The target is a polymerase beta nucleotidyltransferase domain-containing protein from Leptospira.

Target sequence: MLKSSLSQAIINEISNYFYNHTNVLSIFLLGSAAKGQLRKDSDIDLAILPFNGTQITSSDLFKMTGDLGFSFGYDFDLGVLSSQNLVYAKEAIFYGKKIHTKDEVSSQFRINDLLSMYYNFQLERKEVFNAYQIR

Starting binder: GLREEIETVFSFLRNVAEIIAEDTPPERRGELFDRLLRAGEAFRRYVAKVLRDSAREAGEEEELRRMADEGLEELREIAERNRN

Predicted starting complex, target first:
């Protein structure tokens, strides 16, 4: 099975699609497309970083997935970065490819906050785990 | 393992620090550097906890702790030089 990357032209068009969605701060490309391992039957995985204090609803995600699929001929899998999915957020931040941002400084603020939350969560989880172990 | 995670995290945070220094107006840098350092500090505390709870050789433990400490200190130096 031949593997490839998304073309820069397609990446630019995806970015333009999200430029007009005011609650979207940044988009990260994940998975096989980010790794240059895309196949014809692969999903395109995108992570949405919303502006602080805004929401991307399930209805929003459904519409975005349909619009992108129609425009580009791939199945799109969209997730949202938040304090409710810190493991996903850390993976997108460290291993994803940022293909769209409305403001790099605001994006850095949100990213740093999510990373701080992630590692504090990991520390708290280890403390609970240790507290339940019989020494 | 933990060594690779330390290298990856501080490489990422260092790159972000450089972006803040190069592409951020001076009046916004302070808060961004503070947030960056909080992320680095949280990670350093995580590393210390993992090392305390693991059965590693003392030499390896000291080396990994030093890597994390040096990574955080480098971020602090970048922030100090570029805060204004």
């Amino acid at each position: 099975m031949l593997k490839s990357s998304l073309s820069q032209a397609i990446i630019n068009e995806i970015s333009n699609y999200f430029y007009n969605h005011t609650n979207v701060l940044s988009i990260f490309l994940l998975g096989s497309a980010a790794k240059g391992q895309l196949r014809k039957d692969s999903d395109i995985d995108l992570a949405i970083l919303p502006f602080n204090g805004t929401q991307i609803t399930s209805s929003d995600l459904f519409k975005m997935t349909g619009d992108l699929g129609f425009s580009f001929g791939y199945d799109f899998d969209l997730g949202v970065l938040s304090s409710q999915n810190l493991v996903y957020a850390k993976e997108a931040i460290f291993y994803g490819k940022k293909i769209h941002t409305k403001d790099e400084v605001s994006s850095q603020f949100r990213i740093n906050d999510l990373l701080s939350m992630y590692y504090n969560f990991q520390l708290e989880r280890k403390e609970v785990f240790n507290a339940y172990q019989i020494r | 393992g933990l060594r690779e995670e330390i290298e990856t995290v501080f490489s990422f945070l260092r790159n972000v620090a450089e972006i803040i220094a190069e592409d951020t107006p001076p009046e916004r840098r302070g808060e961004l550097f503070d947030r960056l350092l909080r992320a680095g500090e949280a990670f350093r505390r995580y590393v210390a906890k993992v090392l305390r709870d693991s059965a590693r050789e003392a030499g390896e433990e000291e080396e990994l702790r030093r890597m994390a400490d040096e990574g955080l200190e480098e971020l602090r130096e970048i922030a100090e030089r570029n805060r204004n």

None of these binders has been made or tested, so every structure and binding effect is a prediction.

The first mutant, L36→A, leaves predicted binding about the same, and the starting design remains the incumbent. Leucine and alanine both only graze target N112 from the binder's second helix, so the longer side chain seems to add little.

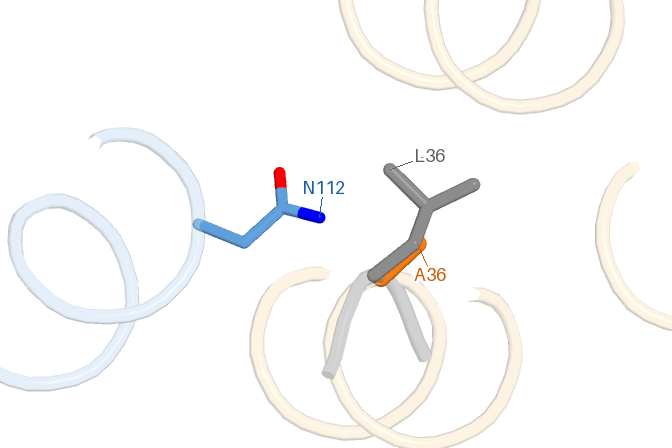
L36→A beside target N112, with the old side chain in gray, the new one in orange and target residues in blue. Each close-up shows one of several predicted models, with close polar atoms joined by dashes; a bond that most other predictions lack is treated as absent in the text.

V16→S, in the first helix, is predicted to bind more tightly and becomes the incumbent. Valine rests against target Q108, whereas serine hydrogen-bonds to both Q108 and N112. A small hydroxyl probably suits these polar amides better than a hydrocarbon does. Binder I19 also gains contact with target E104.

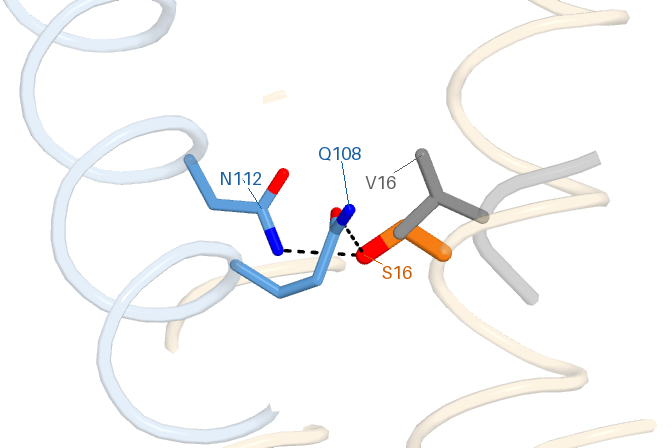
V16→S with target Q108 and N112.

S16→N makes no real difference to predicted binding, so serine stays. Asparagine lies against target Q108 and keeps that hydrogen bond, but loses the one to N112. This suggests that a compact polar partner for Q108 is enough here.

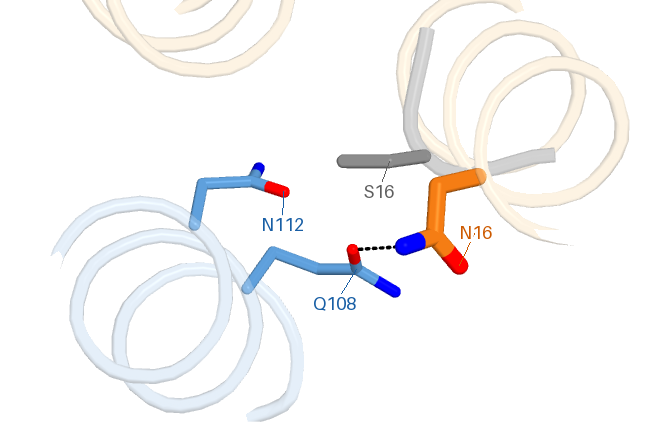
S16→N with target Q108 and N112.

With T24→I, in the loop between the helices, predicted binding is essentially unchanged, and the incumbent stands. Isoleucine is more hydrophobic than threonine, but it too only skims target V105, apparently burying little of its surface.

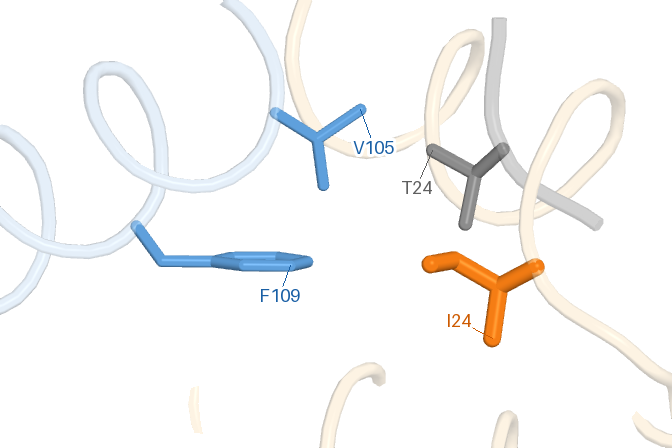
T24→I near target V105 and F109.

F12→I is expected to be a much stronger binder and takes over as the incumbent. From the first helix, phenylalanine meets a hydrophobic patch formed by target I93, F94, I111 and L115. Isoleucine keeps F94 and L115, while binder E5 gains contact with target F94. The contacts alone don't explain so large a gain, though a smaller, branched side chain may fit more comfortably than a rigid ring.

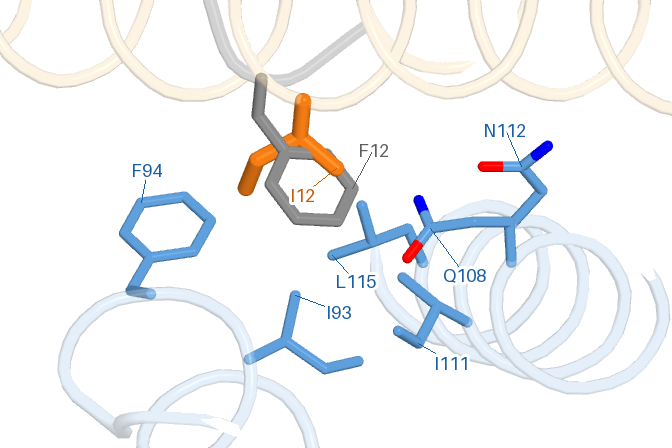
F12→I among target I93, F94, Q108, I111, N112 and L115.

For D23→K + T24→A + K49→V, predicted binding is stronger, and all three mutations are carried forward. At the end of the first helix, K23 makes only glancing contact with target E104 and V105. In the loop, alanine settles against target V105, which threonine only brushed. In the second helix, V49 keeps lysine's contact with target K126 and adds L123. Closer hydrophobic packing may help, as may removing a positive charge beside K126, but no mutation can be credited alone.

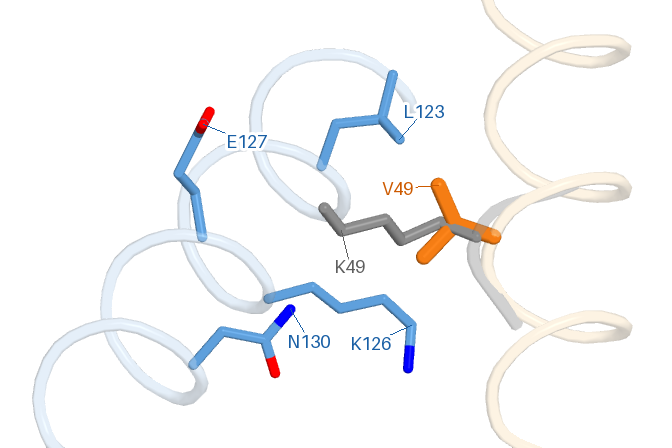
K49→V with target L123, K126, E127 and N130.

I12→R + R35→E + Y46→P is predicted to bind far more weakly and is dropped. Arginine brings a charge up against the target's hydrophobic I93 and I111. In the second helix, E35 gives up the salt bridge to target D113 and puts a like charge nearby. P46 loses tyrosine's contact with target Q122, and proline tends to disrupt helices. Any of these could be costly.

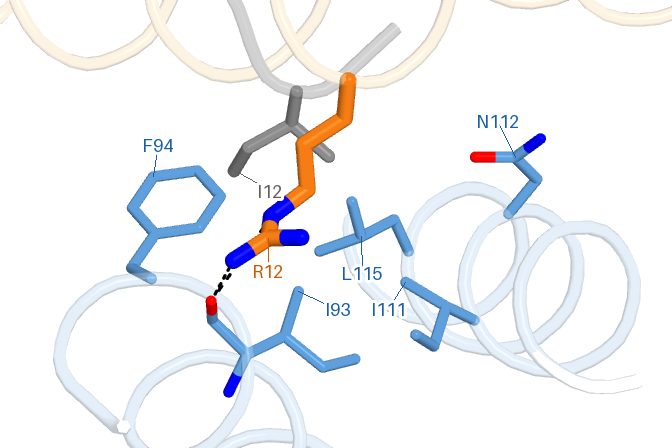
I12→R among target I93, F94, I111, N112 and L115.

A24→D + L36→E + A42→I is expected to be a weaker binder, so the incumbent holds. D24 stays against target V105, E36 gains a hydrogen bond to target N112, and I42, in the second helix, reaches target Y119 and N120. However, binder I12 and A39 lose touch with target I93 and S116, respectively. The cost of partly burying acidic groups, or of crowding at position 42, may outweigh the new contacts.

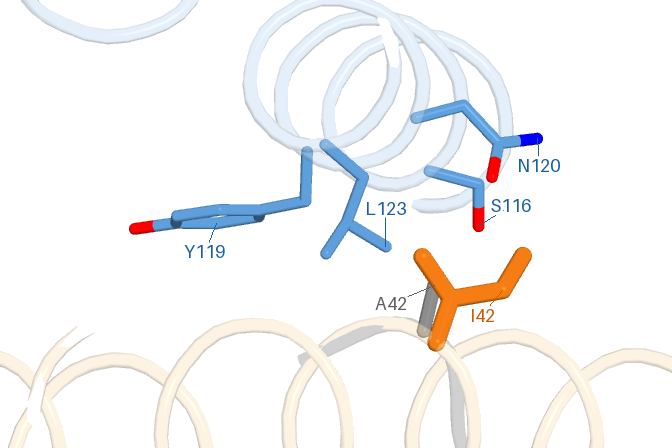
A42→I with target S116, Y119, N120 and L123.

R28→E has little effect on predicted binding and is not kept. Arginine, early in the second helix, hardly reaches target V105, and glutamate has no consistent partner. A position so peripheral can apparently take either charge.

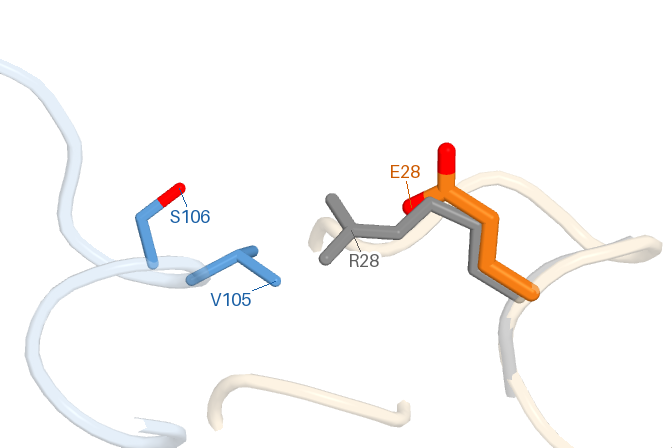
R28→E near target V105 and S106.

With L13→H + L36→F + F43→Y, predicted binding is much weaker than the incumbent's. Both leucines had only marginal contacts. Now H13, in the first helix, hydrogen-bonds to target Y119, and F36 presses against target Q108 and N112. Y43, in the second helix, meets target Y119 as phenylalanine did. Meanwhile, the hydrogen bonds from binder E5 to target Y119 and from binder S16 to target N112 disappear, suggesting that the new rings displace useful interactions.

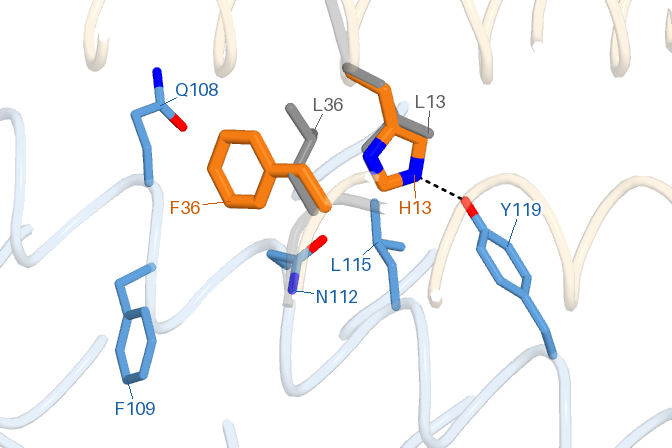
L13→H and L36→F with target Q108, F109, N112, L115 and Y119.

F43→L is predicted to bind about as tightly as the incumbent, which stays. Leucine lies against target Y119 just as phenylalanine does, so this contact does not appear to need an aromatic ring.

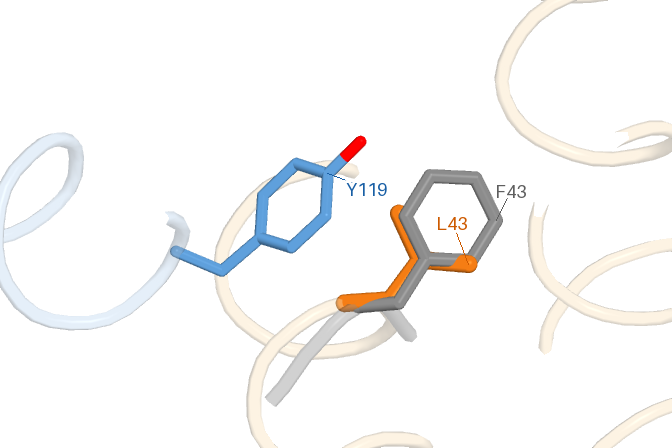
F43→L beside target Y119.

L13→Y + A42→Y + Y46→M is predicted to bind more weakly and is set aside. Y13 makes fuller contact with target N112 and L115, and Y42 does so with target Y119 and N120, hydrogen-bonding to the latter. M46 keeps target Y119 but loses Q122 and L123. As in the mutant carrying I42, binder A39 parts from target S116, so added bulk may be propping the surfaces apart.

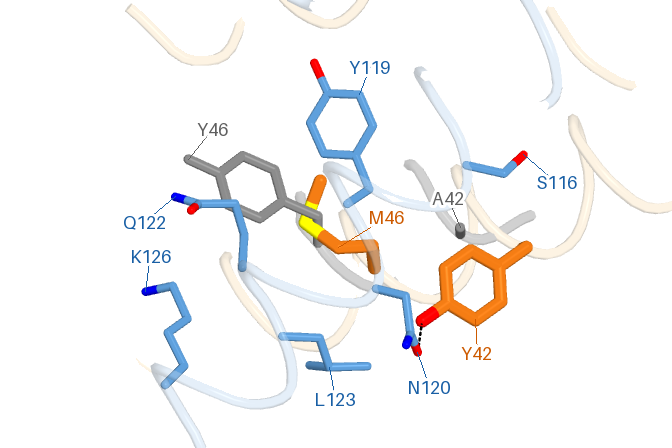
Y46→M and A42→Y with target S116, Y119, N120, Q122, L123 and K126.

For E5→Y + L32→M + A42→Q, predicted binding is far weaker, and none of the mutations is kept. In the second helix, M32 adds target V105 to leucine's contact with F109, and Q42 forms new hydrogen bonds to target S116 and N120. In the first, Y5 still touches target F94 but loses glutamate's contact and hydrogen bond with Y119. That loss is a plausible cause, though it is not isolated here.

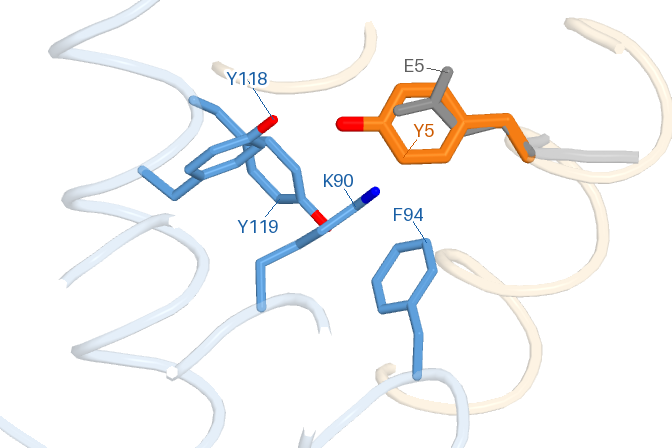
E5→Y with target K90, F94, Y118 and Y119.

S16→Y + A24→F + Y46→M is expected to be a much weaker binder than the incumbent. Y16 spreads across target Q108, F109 and N112 without serine's hydrogen bonds. F24 extends beyond target V105 to F109, and M46 this time keeps tyrosine's partners and adds target K126. Trading a small hydrogen-bonding residue for a bulky ring at position 16 may cost more than the wider contact returns.

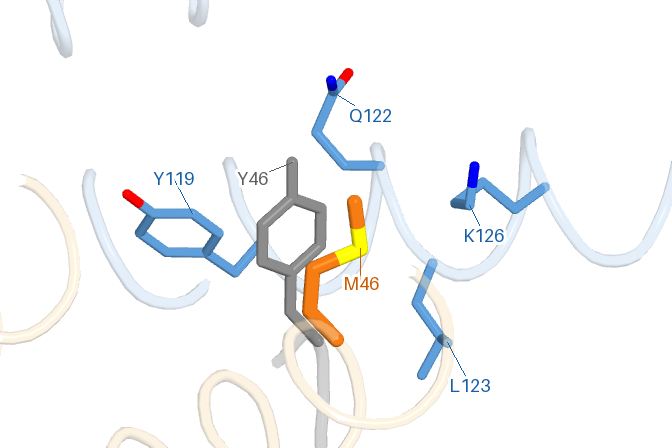
Y46→M with target Y119, Q122, L123 and K126.

F43→M leaves predicted binding roughly where it was, and phenylalanine stays. Methionine preserves the contact with target Y119, as leucine did, which suggests that various sizeable hydrophobic side chains can serve here.

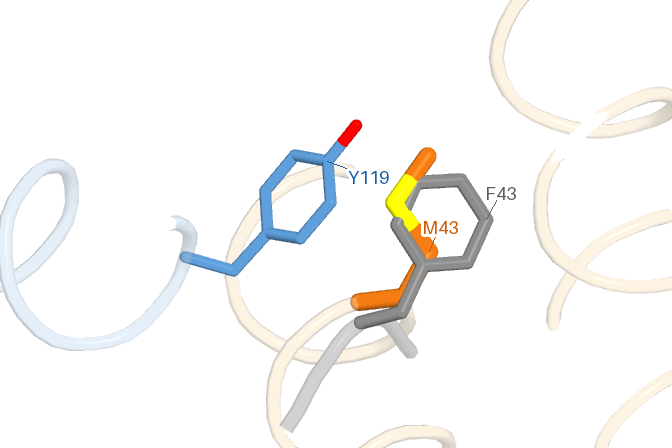
F43→M beside target Y119.

I12→T + A24→M + R45→K is predicted to bind much more weakly and is dropped. T12 touches target L115 and makes a backbone hydrogen bond with Q108, but lets go of I93 and F94. M24 only grazes target V105, where alanine sat closely. In the second helix, K45 keeps target L123 but loses arginine's hydrogen bond to N120. Each mutation gives something up, so the cost may be shared.

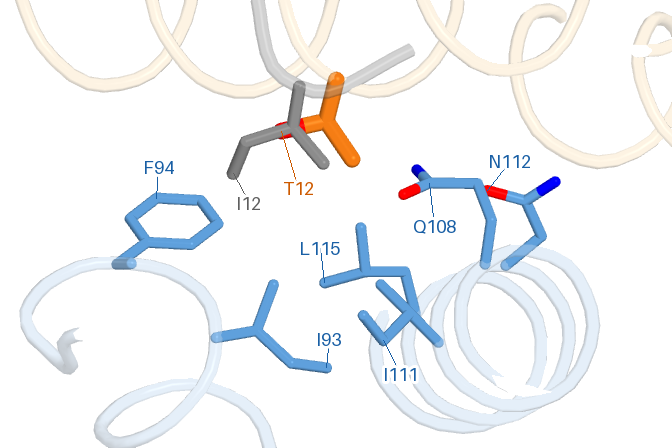
I12→T among target I93, F94, Q108, I111, N112 and L115.

With E5→W + I12→M + A42→G, predicted binding is far weaker, and the incumbent stays. Tryptophan covers target K90, F94, Y118 and Y119 but lacks glutamate's hydrogen bond to Y119. M12 keeps target I93 and F94 and adds L115, while G42 loses even alanine's faint contacts. The missing hydrogen bond and glycine's tendency to loosen a helix are both possible causes.

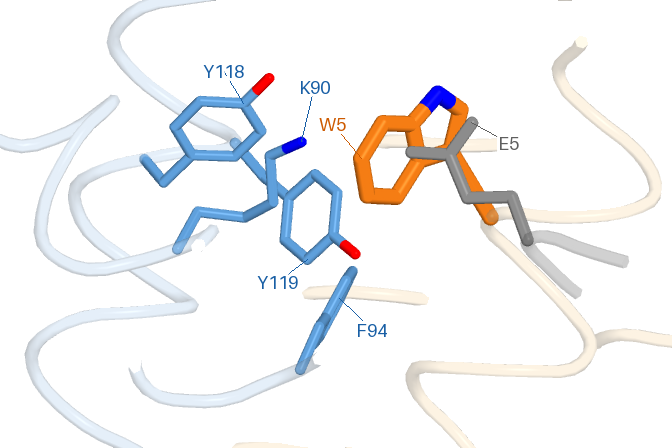
E5→W with target K90, F94, Y118 and Y119.

The best design overall carries F12→I + V16→S + D23→K + T24→A + K49→V. It is predicted to bind far more tightly than the starting binder, and its interface is modelled with confidence.

Final binder: GLREEIETVFSILRNSAEIIAEKAPPERRGELFDRLLRAGEAFRRYVAVVLRDSAREAGEEEELRRMADEGLEELREIAERNRN

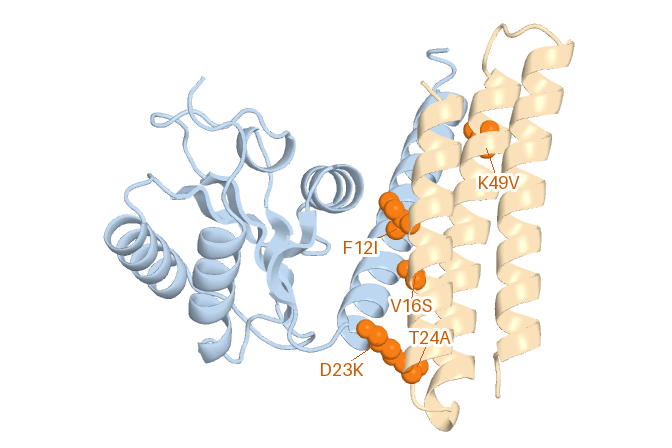
The final complex, with the target in pale blue, the binder in pale orange and the side chains that differ from the start as orange spheres.

Against this target, the predictions favor side chains matched in size and polarity over those that simply touch more surface. The clearest evidence comes from the binder's first helix. Position 12 does best with a medium-sized, branched hydrophobic residue, isoleucine, against target I93 and F94. Position 16 prefers a compact hydrogen-bonding residue, serine or asparagine, beside target Q108 and N112. In the second helix, position 43 can meet target Y119 with phenylalanine, leucine or methionine.

The other preferences rest on combined mutations and are less certain. They favor glutamate at 5 to hydrogen-bond with target Y119, arginine at 35 to pair with target D113, arginine at 45 for target N120, and tyrosine at 46 across target Y119, Q122 and L123. Modest hydrophobic residues complete the interface: alanine at 24, leucine at 32 and valine at 49, facing target V105, F109 and L123, respectively. With the same caution, the predictions argue against charged or polar residues at 12, bulky rings at 5, 13, 16 and 36, large side chains at 42, and proline or glycine along the binding face of the second helix.